Interviewer: The target is prophage CPZ-55 integrase from Enterobacterales: MRLTDIAVKSAKPSDKQIKLSDGKGLYLLVHPNGSKYWQAAYRFDGKQKVFSIGTYPSVSLSEARTSLLEMKSLLANGVEVDPLQQKKL

The starting antibody Fv, numbered sequentially along each chain, is: VH: QVQLVQSGAEVKKPGASVKVSCKASGYTFDGGESHWVRQAPGQGLEWMGEIDPEDGDTNYNEKFKSRVTMTRDTSTSTVYMELSSLRSEDTAVYYCARAHDDENRLLWGQGTTVTVSS VL: DIQMTQSPSSLSASVGDRVTITCRASQGIDELLAWYQQKPGKAPKLLIYSAYTLETGVPSRFSGSGSGTDFTFTISSLQPEDIATYYCQQDMWSPLTFGQGTKLEIK

A model of the two together, with the target as the first chain:
């Protein structure tokens, strides 16, 4: 189950920051001021980390999903050093 | 305004395949996933799957996964749904849909009638 | 997947009656619910989107309300041309999911 383009476009701000999950660690962060950010949660060396992809609508839902796949590909090749700390998508 | 224009009605025999097209006219093709939904006579609406027109990534309803293929042609702003090994119960109207550019609703194609006669 | 449960599955009412159909989502969908009217032999027609916004050209006797999981569709004064099957559909989550339909008949 994942977000539609309508859900991303129509997401309304709240008093608190909201996370709308797209699955596989990708989510849209909706700030109380109305700004919308794509972030991806991931694990490296047993630690939970977050990678910032960009802002909606400059980064579309489709583009955010593509960036997630690229991120996961880089993580698959990382062993001792977190590849996302040294590369920007 | 963007319109979704689907290919014309089709009559097929059991065991054949059908490929329905859905062309976005009047704008950008990159407006998000295209959905395919069908309705058999006297039945409700059934989601078949979706395709991301930017990278071609698909997500299919498990019911159809072995028989459905969705593709796109970015140069013509067109998505396609192909259903193989047709059966009489595949007789239905097939719709494409995607997000409306401005309003928080779906934009629908006019529908394509597929008749599978034994 | 989000299950959409419509109630009732069918109903009969007289011209001039107030008609109410409900739709429940198995998880929150905010206000991202659409209502469609389908007359026999025709494609479904969008009446209401975003739970309560009337599509252009739709008569004001049609209305919708709700948010989250519980939604209501109302015809304030039933007319003979309102004979149809009515569907709700959630727009928030993929797969798109539909209510099973409510067949409305005139007594």
């Amino acid at each position: 189950m994942r977000l539609t383009d309508i859900a991303v476009k129509s997401a309304k701000p709240s008093d608190k920051q909201i996370k709308l999950s797209d699955g596989k660690g990708l989510y849209l962060l909706v700030h109380p001021n109305g700004s919308k950010y794509w972030q991806a949660a991931y694990r490296f060396d047993g630690k939970q980390k977050v990678f910032s992809i960009g802002t909606y609508p400059s980064v579309s839902l489709s583009e955010a999903r593509t960036s997630l796949l690229e991120m996961k590909s880089l993580l698959a090749n990382g062993v001792e050093v977190d590849p996302l700390q040294q590369k920007k998508l | 305004q963007v319109q979704l224009v689907q290919s014309g009605a089709e009559v097929k025999k059991p065991g054949a395949s059908v490929k329905v097209s859905c062309k976005a006219s009047g704008y950008t093709f990159d407006g998000g996933e295209s959905h395919w939904v069908r309705q058999a006579p006297g039945q409700g609406l059934e989601w078949m799957g979706e395709i991301d027109p930017e990278d071609g990534d698909t997500n299919y309803n498990e019911k159809f996964k072995s028989r459905v293929t969705m593709t796109r042609d970015t140069s013509t702003s067109t998505v396609y749904m192909e259903l193989s090994s047709l059966r009489s119960e595949d007789t239905a109207v097939y719709y494409c849909a995607r997000a409306h550019d401005d309003e928080n609703r779906l934009l629908w194609g006019q529908g394509t009638t597929v008749t599978v006669s034994s | 997947d989000i299950q959409m449960t419509q109630s009732p599955s069918s109903l009969s009412a007289s011209v001039g009656d107030r008609v109410t159909i409900t739709c429940r989502a198995s998880q929150g969908i905010d206000e991202l619910l659409a209502w469609y009217q389908q007359k026999p032999g025709k494609a479904p027609k969008l009446l209401i989107y975003s739970a309560y916004t009337l599509e252009t050209g739709v008569p004001s006797r049609f209305s919708g309300s709700g948010s989250g999981t519980d939604f209501t569709f109302t015809i304030s004064s039933l007319q003979p041309e309102d004979i149809a099957t009515y569907y709700c559909q959630q727009d928030m989550w993929s797969p798109l999911t539909f209510g099973q339909g409510t067949k409305l008949e005139i007594k």

Designer: All structures and outcomes here are computed predictions, and real binding may differ.

Interviewer: Is the binder predicted to bind the target better with VH D57Y/VL W93D?

Designer: No, it is predicted to be far worse. VH D57 forms a salt bridge with target R2, while VL W93 lies against target M1, R2 and L3. The variant has no reliable pose. Removing both a charge pair and a broad aromatic surface probably costs too much, though I can't divide the blame.

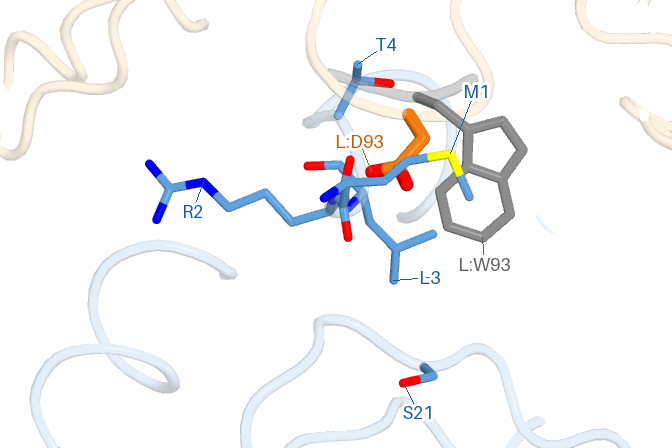
VL W93D, laid onto the earlier pose near target M1, R2 and L3, with the old side chain gray, the new one orange and target residues blue. These views use one predicted model apiece and draw its polar contacts as dashes; a bond that most other predictions lack is treated as absent in the text.

Interviewer: Up, down or flat: how does VL L32I affect predicted binding?

Designer: Sharply down, in the prediction. This CDR-L1 leucine rests against I6 and A7 on a target helix, and with isoleucine no dependable pose emerges. Isoleucine is similarly hydrophobic but branches closer to the backbone, so shape may matter here.

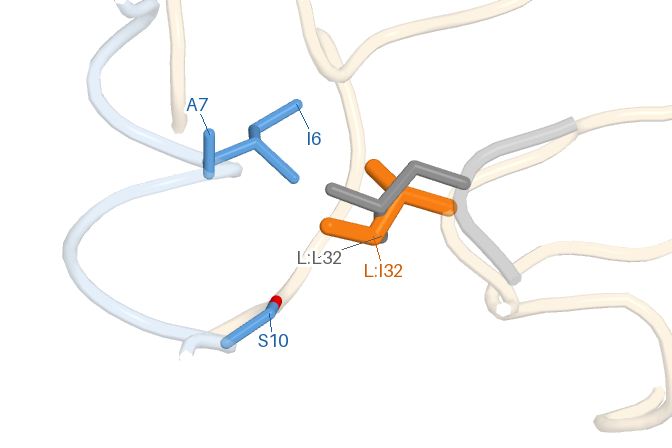
VL L32I beside target I6, A7 and S10.

Interviewer: Is VH G32A/N104I predicted to bind more weakly or more strongly than the best design so far?

Designer: More weakly, the model suggests. VH 32 still only grazes target D5, and VH 104 still touches target S10. A backbone hydrogen bond between VH E103 and target K9 disappears, perhaps because CDR-H3 shifts, but either change could be responsible.

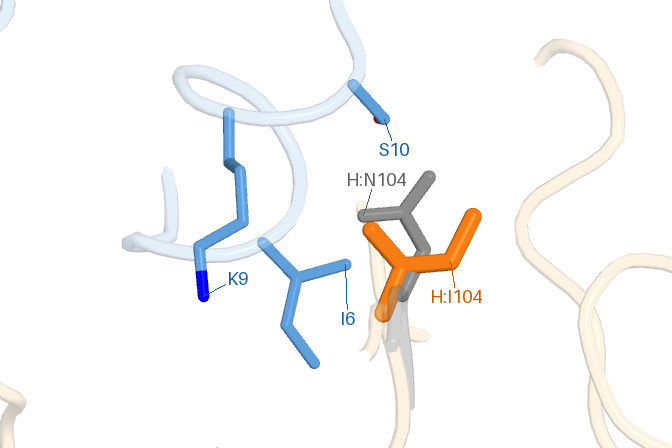
VH N104I near target I6, K9 and S10.

Interviewer: Is VL E31S modelled as a stronger binder?

Designer: Yes, it is predicted to be stronger, and we keep it. The CDR-L1 glutamate has a salt bridge with target K12, whereas serine makes no lasting contact. The contacts don't explain the gain, though exposed salt bridges often contribute little because water competes for both charges.

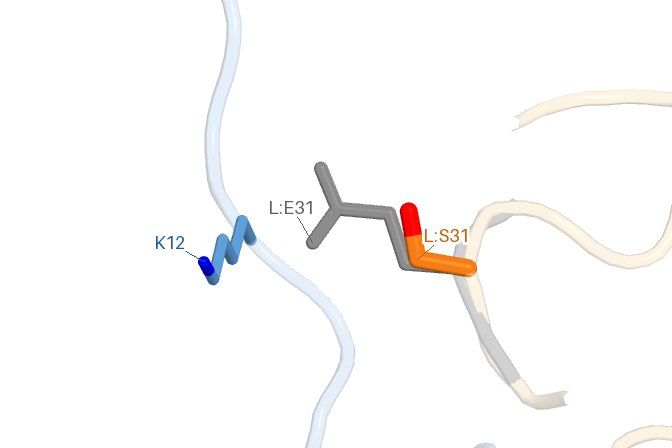
VL E31S and target K12.

Interviewer: What's the likely effect of VL D91L?

Designer: A predicted gain in binding, so this carries forward too. The CDR-L3 position keeps its backbone hydrogen bond with target T4 but loses contact with target I6. VH E33, D55 and N59 gain contacts with target D5, S62 and R2, respectively, while VH E103, N104 and L106 lose theirs. Removing a charge beside hydrophobic I6 may let the interface settle more comfortably.

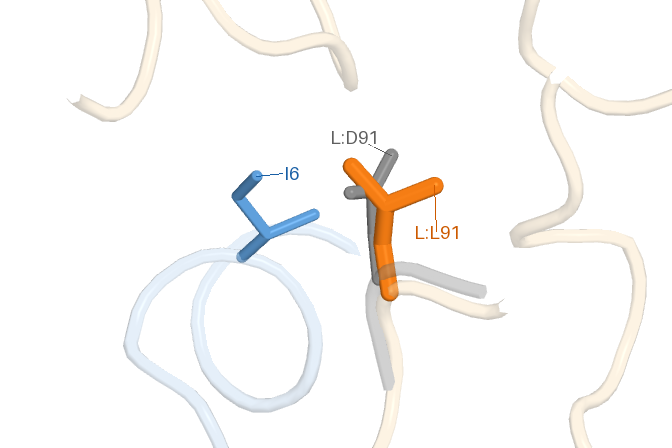
VL D91L beside target I6.

Interviewer: Does VH E33Y/D52E improve predicted binding?

Designer: Yes, in the model, and the pair joins the best design so far. VH E33, in CDR-H1, has a salt bridge with target R65 but sits near the like charge of target D5. Tyrosine removes that repulsion, keeps the backbone hydrogen bond with D5, hydrogen-bonds to R65 and leans against target L61 and S62. The longer VH E52 makes fuller contact with S62, and VL L91 now touches target I6. Either change could contribute.

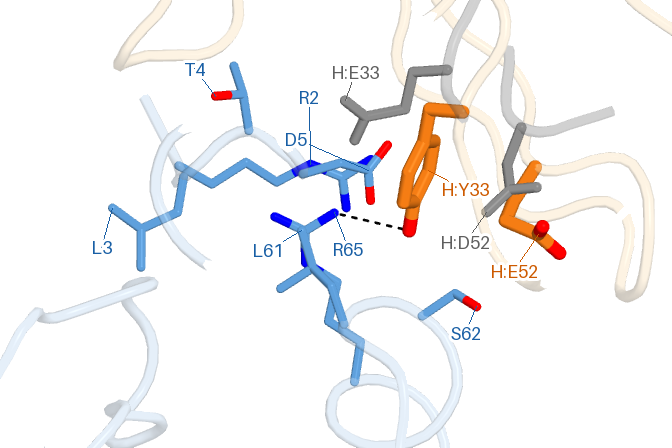
VH E33Y/D52E among target R2, D5, L61, S62 and R65.

Interviewer: Up, down or flat for VH Y33W/T58V?

Designer: Down, by the prediction. Tryptophan stays against target D5 but gives up L61, S62 and R65. VH 58 loses its faint touch on target R2, and the salt bridge from VH D57 to R2 also goes. The larger ring may fit poorly, although valine could share the blame.

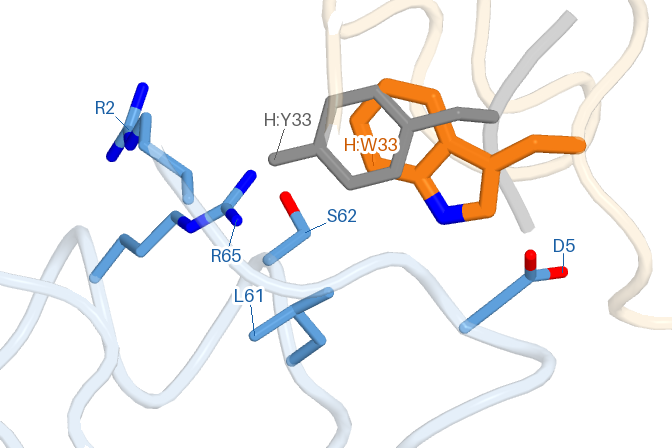
VH Y33W near target D5, L61, S62 and R65.

Interviewer: Is VH Y33K expected to bind more weakly or more strongly?

Designer: More weakly, by the prediction. Lysine gains a salt bridge with target D5, but brings positive charge close to target R65 and loses tyrosine's contacts with L61, S62 and R65. With opposite charges flanking this position, either sign of charge probably meets some repulsion.

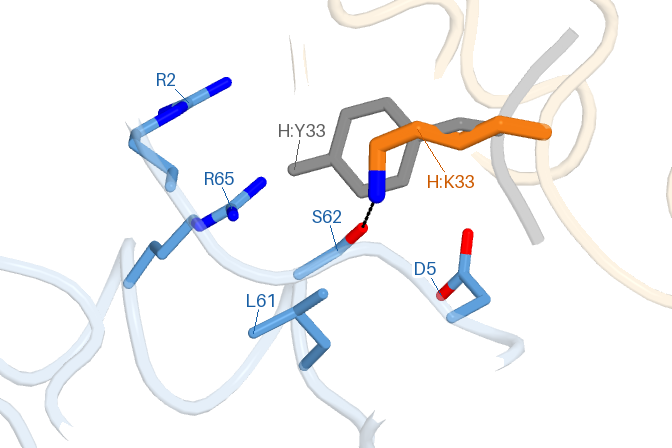
VH Y33K with target D5, L61, S62 and R65.

Interviewer: Is VH G32D/VL P95S predicted to be a stronger binder?

Designer: No, it is modelled as weaker. Where glycine hardly reaches target D5, aspartate presses a like charge against it. In CDR-L3, serine loses proline's contact with target M1. Both are plausible costs, and a new hydrogen bond from VH D55 to target T66 apparently doesn't compensate.

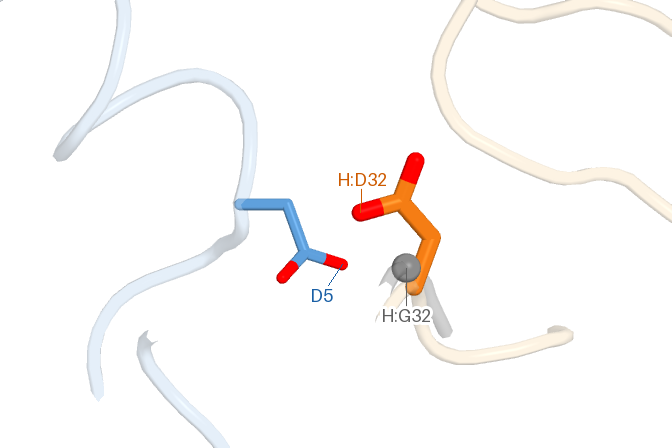
VH G32D next to target D5.

Interviewer: What's the likely effect of VH D57E/D102Y?

Designer: No real change in predicted binding. Glutamate preserves the CDR-H2 salt bridge with target R2, suggesting that either length of acid can serve. VH 102 only brushes target K9, before and after.

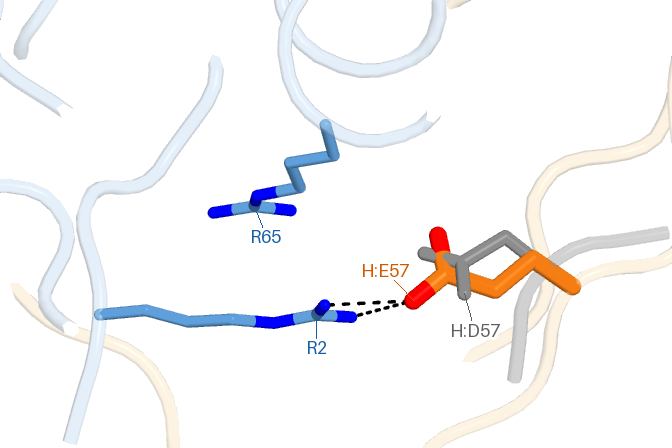
VH D57E near target R2 and R65.

Interviewer: Does the binder do better with VL P95G/L96Q?

Designer: No, predicted binding is worse. Glycine loses proline's contact with target M1 and may loosen CDR-L3. Glutamine sits closer against target T4 than leucine does, and VL Q27 picks up M1, but these additions don't appear to make up for it.

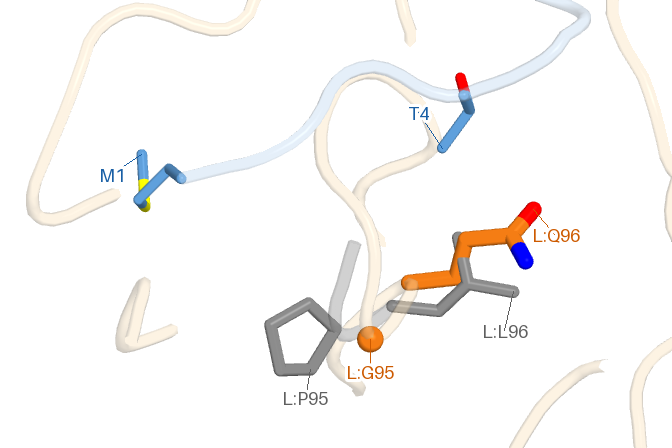
VL P95G/L96Q beside target M1 and T4.

Interviewer: Up, down or flat for VH D102Y alone?

Designer: Flat, as computed. Both side chains at this CDR-H3 position merely skim target K9, which probably explains why trading an acid for an aromatic ring matters so little.

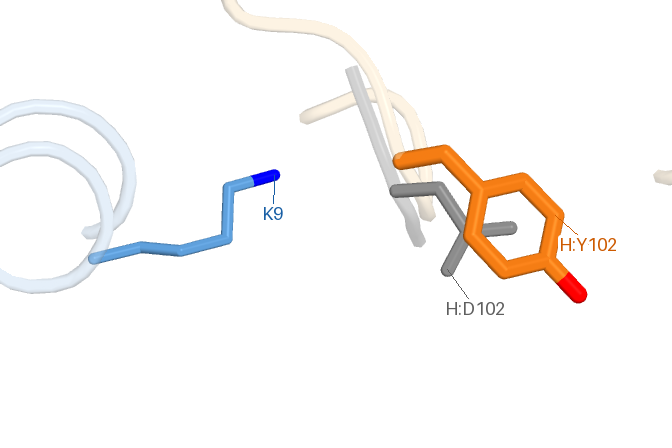
VH D102Y near target K9.

Interviewer: Is the predicted binding of VL M92T weaker or stronger?

Designer: Probably neither; the predictions are roughly equal, so methionine stays. Threonine loses the contact with target A7 but retains the hydrogen bonds with target T4. Those involve the backbone, which seems to matter more here than the side chain.

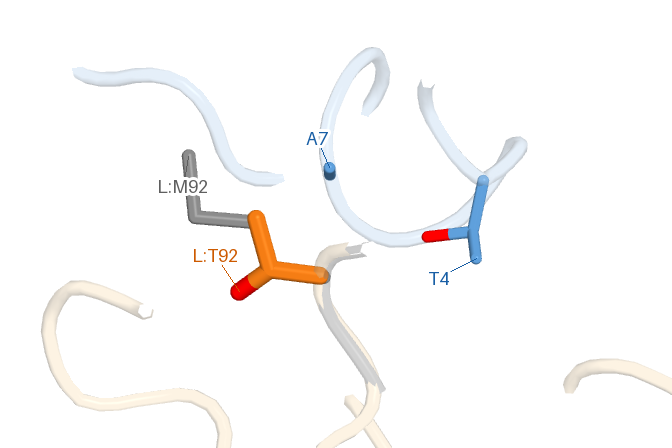
VL M92T beside target T4 and A7.

Interviewer: Is VH D55L/VL L91W expected to be a stronger binder?

Designer: No, it is predicted to be much weaker, and the pose changes. VH 55 moves from the fringe of target S62 and T66 to lie against target K24. VL 91 still touches target T4 but loses its backbone hydrogen bond there and its contact with I6. Tryptophan may be too bulky, though neither change appears alone.

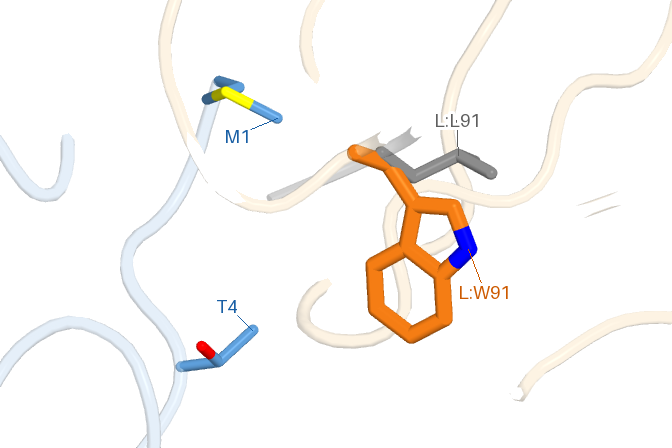
VL L91W near target M1 and T4, with the old binder laid onto the new pose.

Interviewer: What's the likely effect of VH Y33L?

Designer: A predicted loss in binding. Leucine keeps the backbone hydrogen bond with target D5 but none of tyrosine's contacts with L61, S62 or R65. Being uncharged seems insufficient without the ring's reach and its hydroxyl.

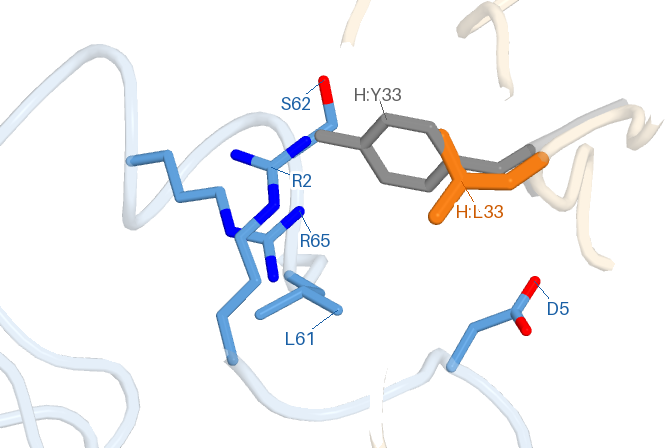
VH Y33L near target D5, L61, S62 and R65.

Interviewer: Is the binder expected to bind better with VH Y33T/N104H?

Designer: No, worse in the prediction. Threonine likewise retains only the backbone bond with target D5. VH 104 moves from target I6 to S10, and VL L32 and L91 also lose I6. Thinner coverage at both sites could explain the decline.

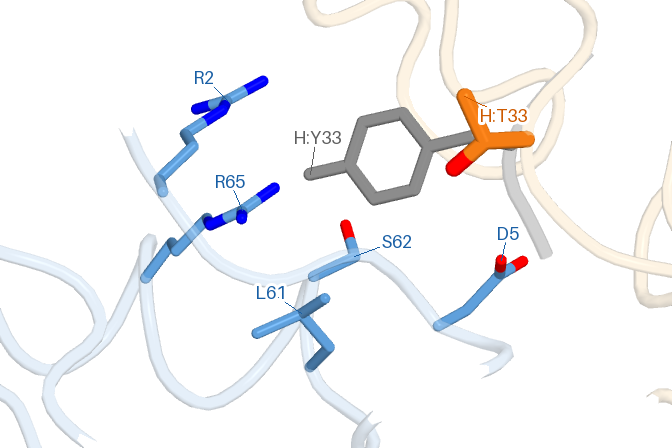
VH Y33T near target D5, L61, S62 and R65.

Interviewer: Which design is best overall?

Designer: The one from step six, carrying VH E33Y/D52E and VL E31S/D91L. It has a confidently modelled interface and is predicted to bind far better than the start.

Its sequence is: VH: QVQLVQSGAEVKKPGASVKVSCKASGYTFDGGYSHWVRQAPGQGLEWMGEIEPEDGDTNYNEKFKSRVTMTRDTSTSTVYMELSSLRSEDTAVYYCARAHDDENRLLWGQGTTVTVSS VL: DIQMTQSPSSLSASVGDRVTITCRASQGIDSLLAWYQQKPGKAPKLLIYSAYTLETGVPSRFSGSGSGTDFTFTISSLQPEDIATYYCQQLMWSPLTFGQGTKLEIK

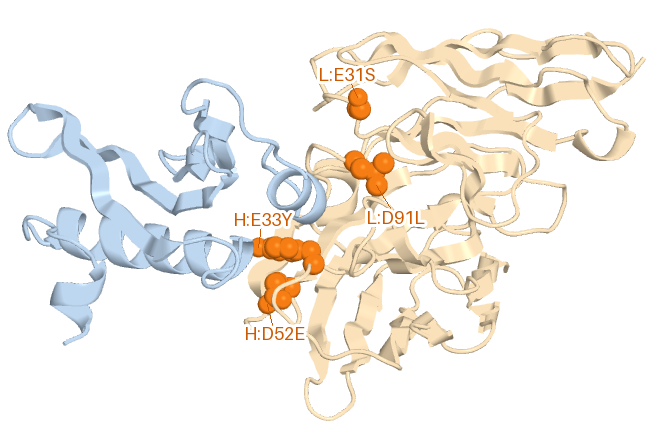
The final complex, with the target pale blue, the binder pale orange and side chains that differ from the start as orange spheres.

Interviewer: What does this target want from a binder?

Designer: The predictions favor a close fit around its N-terminal loop and the following helix. VL W93 and P95 cover target M1, while VL 92 and 94 form backbone hydrogen bonds with target T4 and R2. Acids at VH 50 and 57 pair with R2. Leucines at VL 32 and 91 meet target I6, and the CDR-H3 backbone holds target K9. At VH 33, tyrosine is the favored residue among those tried, spanning target D5, L61, S62 and R65, with VH E52 also against S62.

The model prefers serine to glutamate at VL 31, and tolerates the changes tried at VH 102 and VL 92. It disfavors isoleucine at VL 32 and charge at VH 33. With less certainty, since these come from paired changes, it argues against an acid at VH 32, extra bulk at VL 91, and giving up VL W93, VL P95 or the acid at VH 57.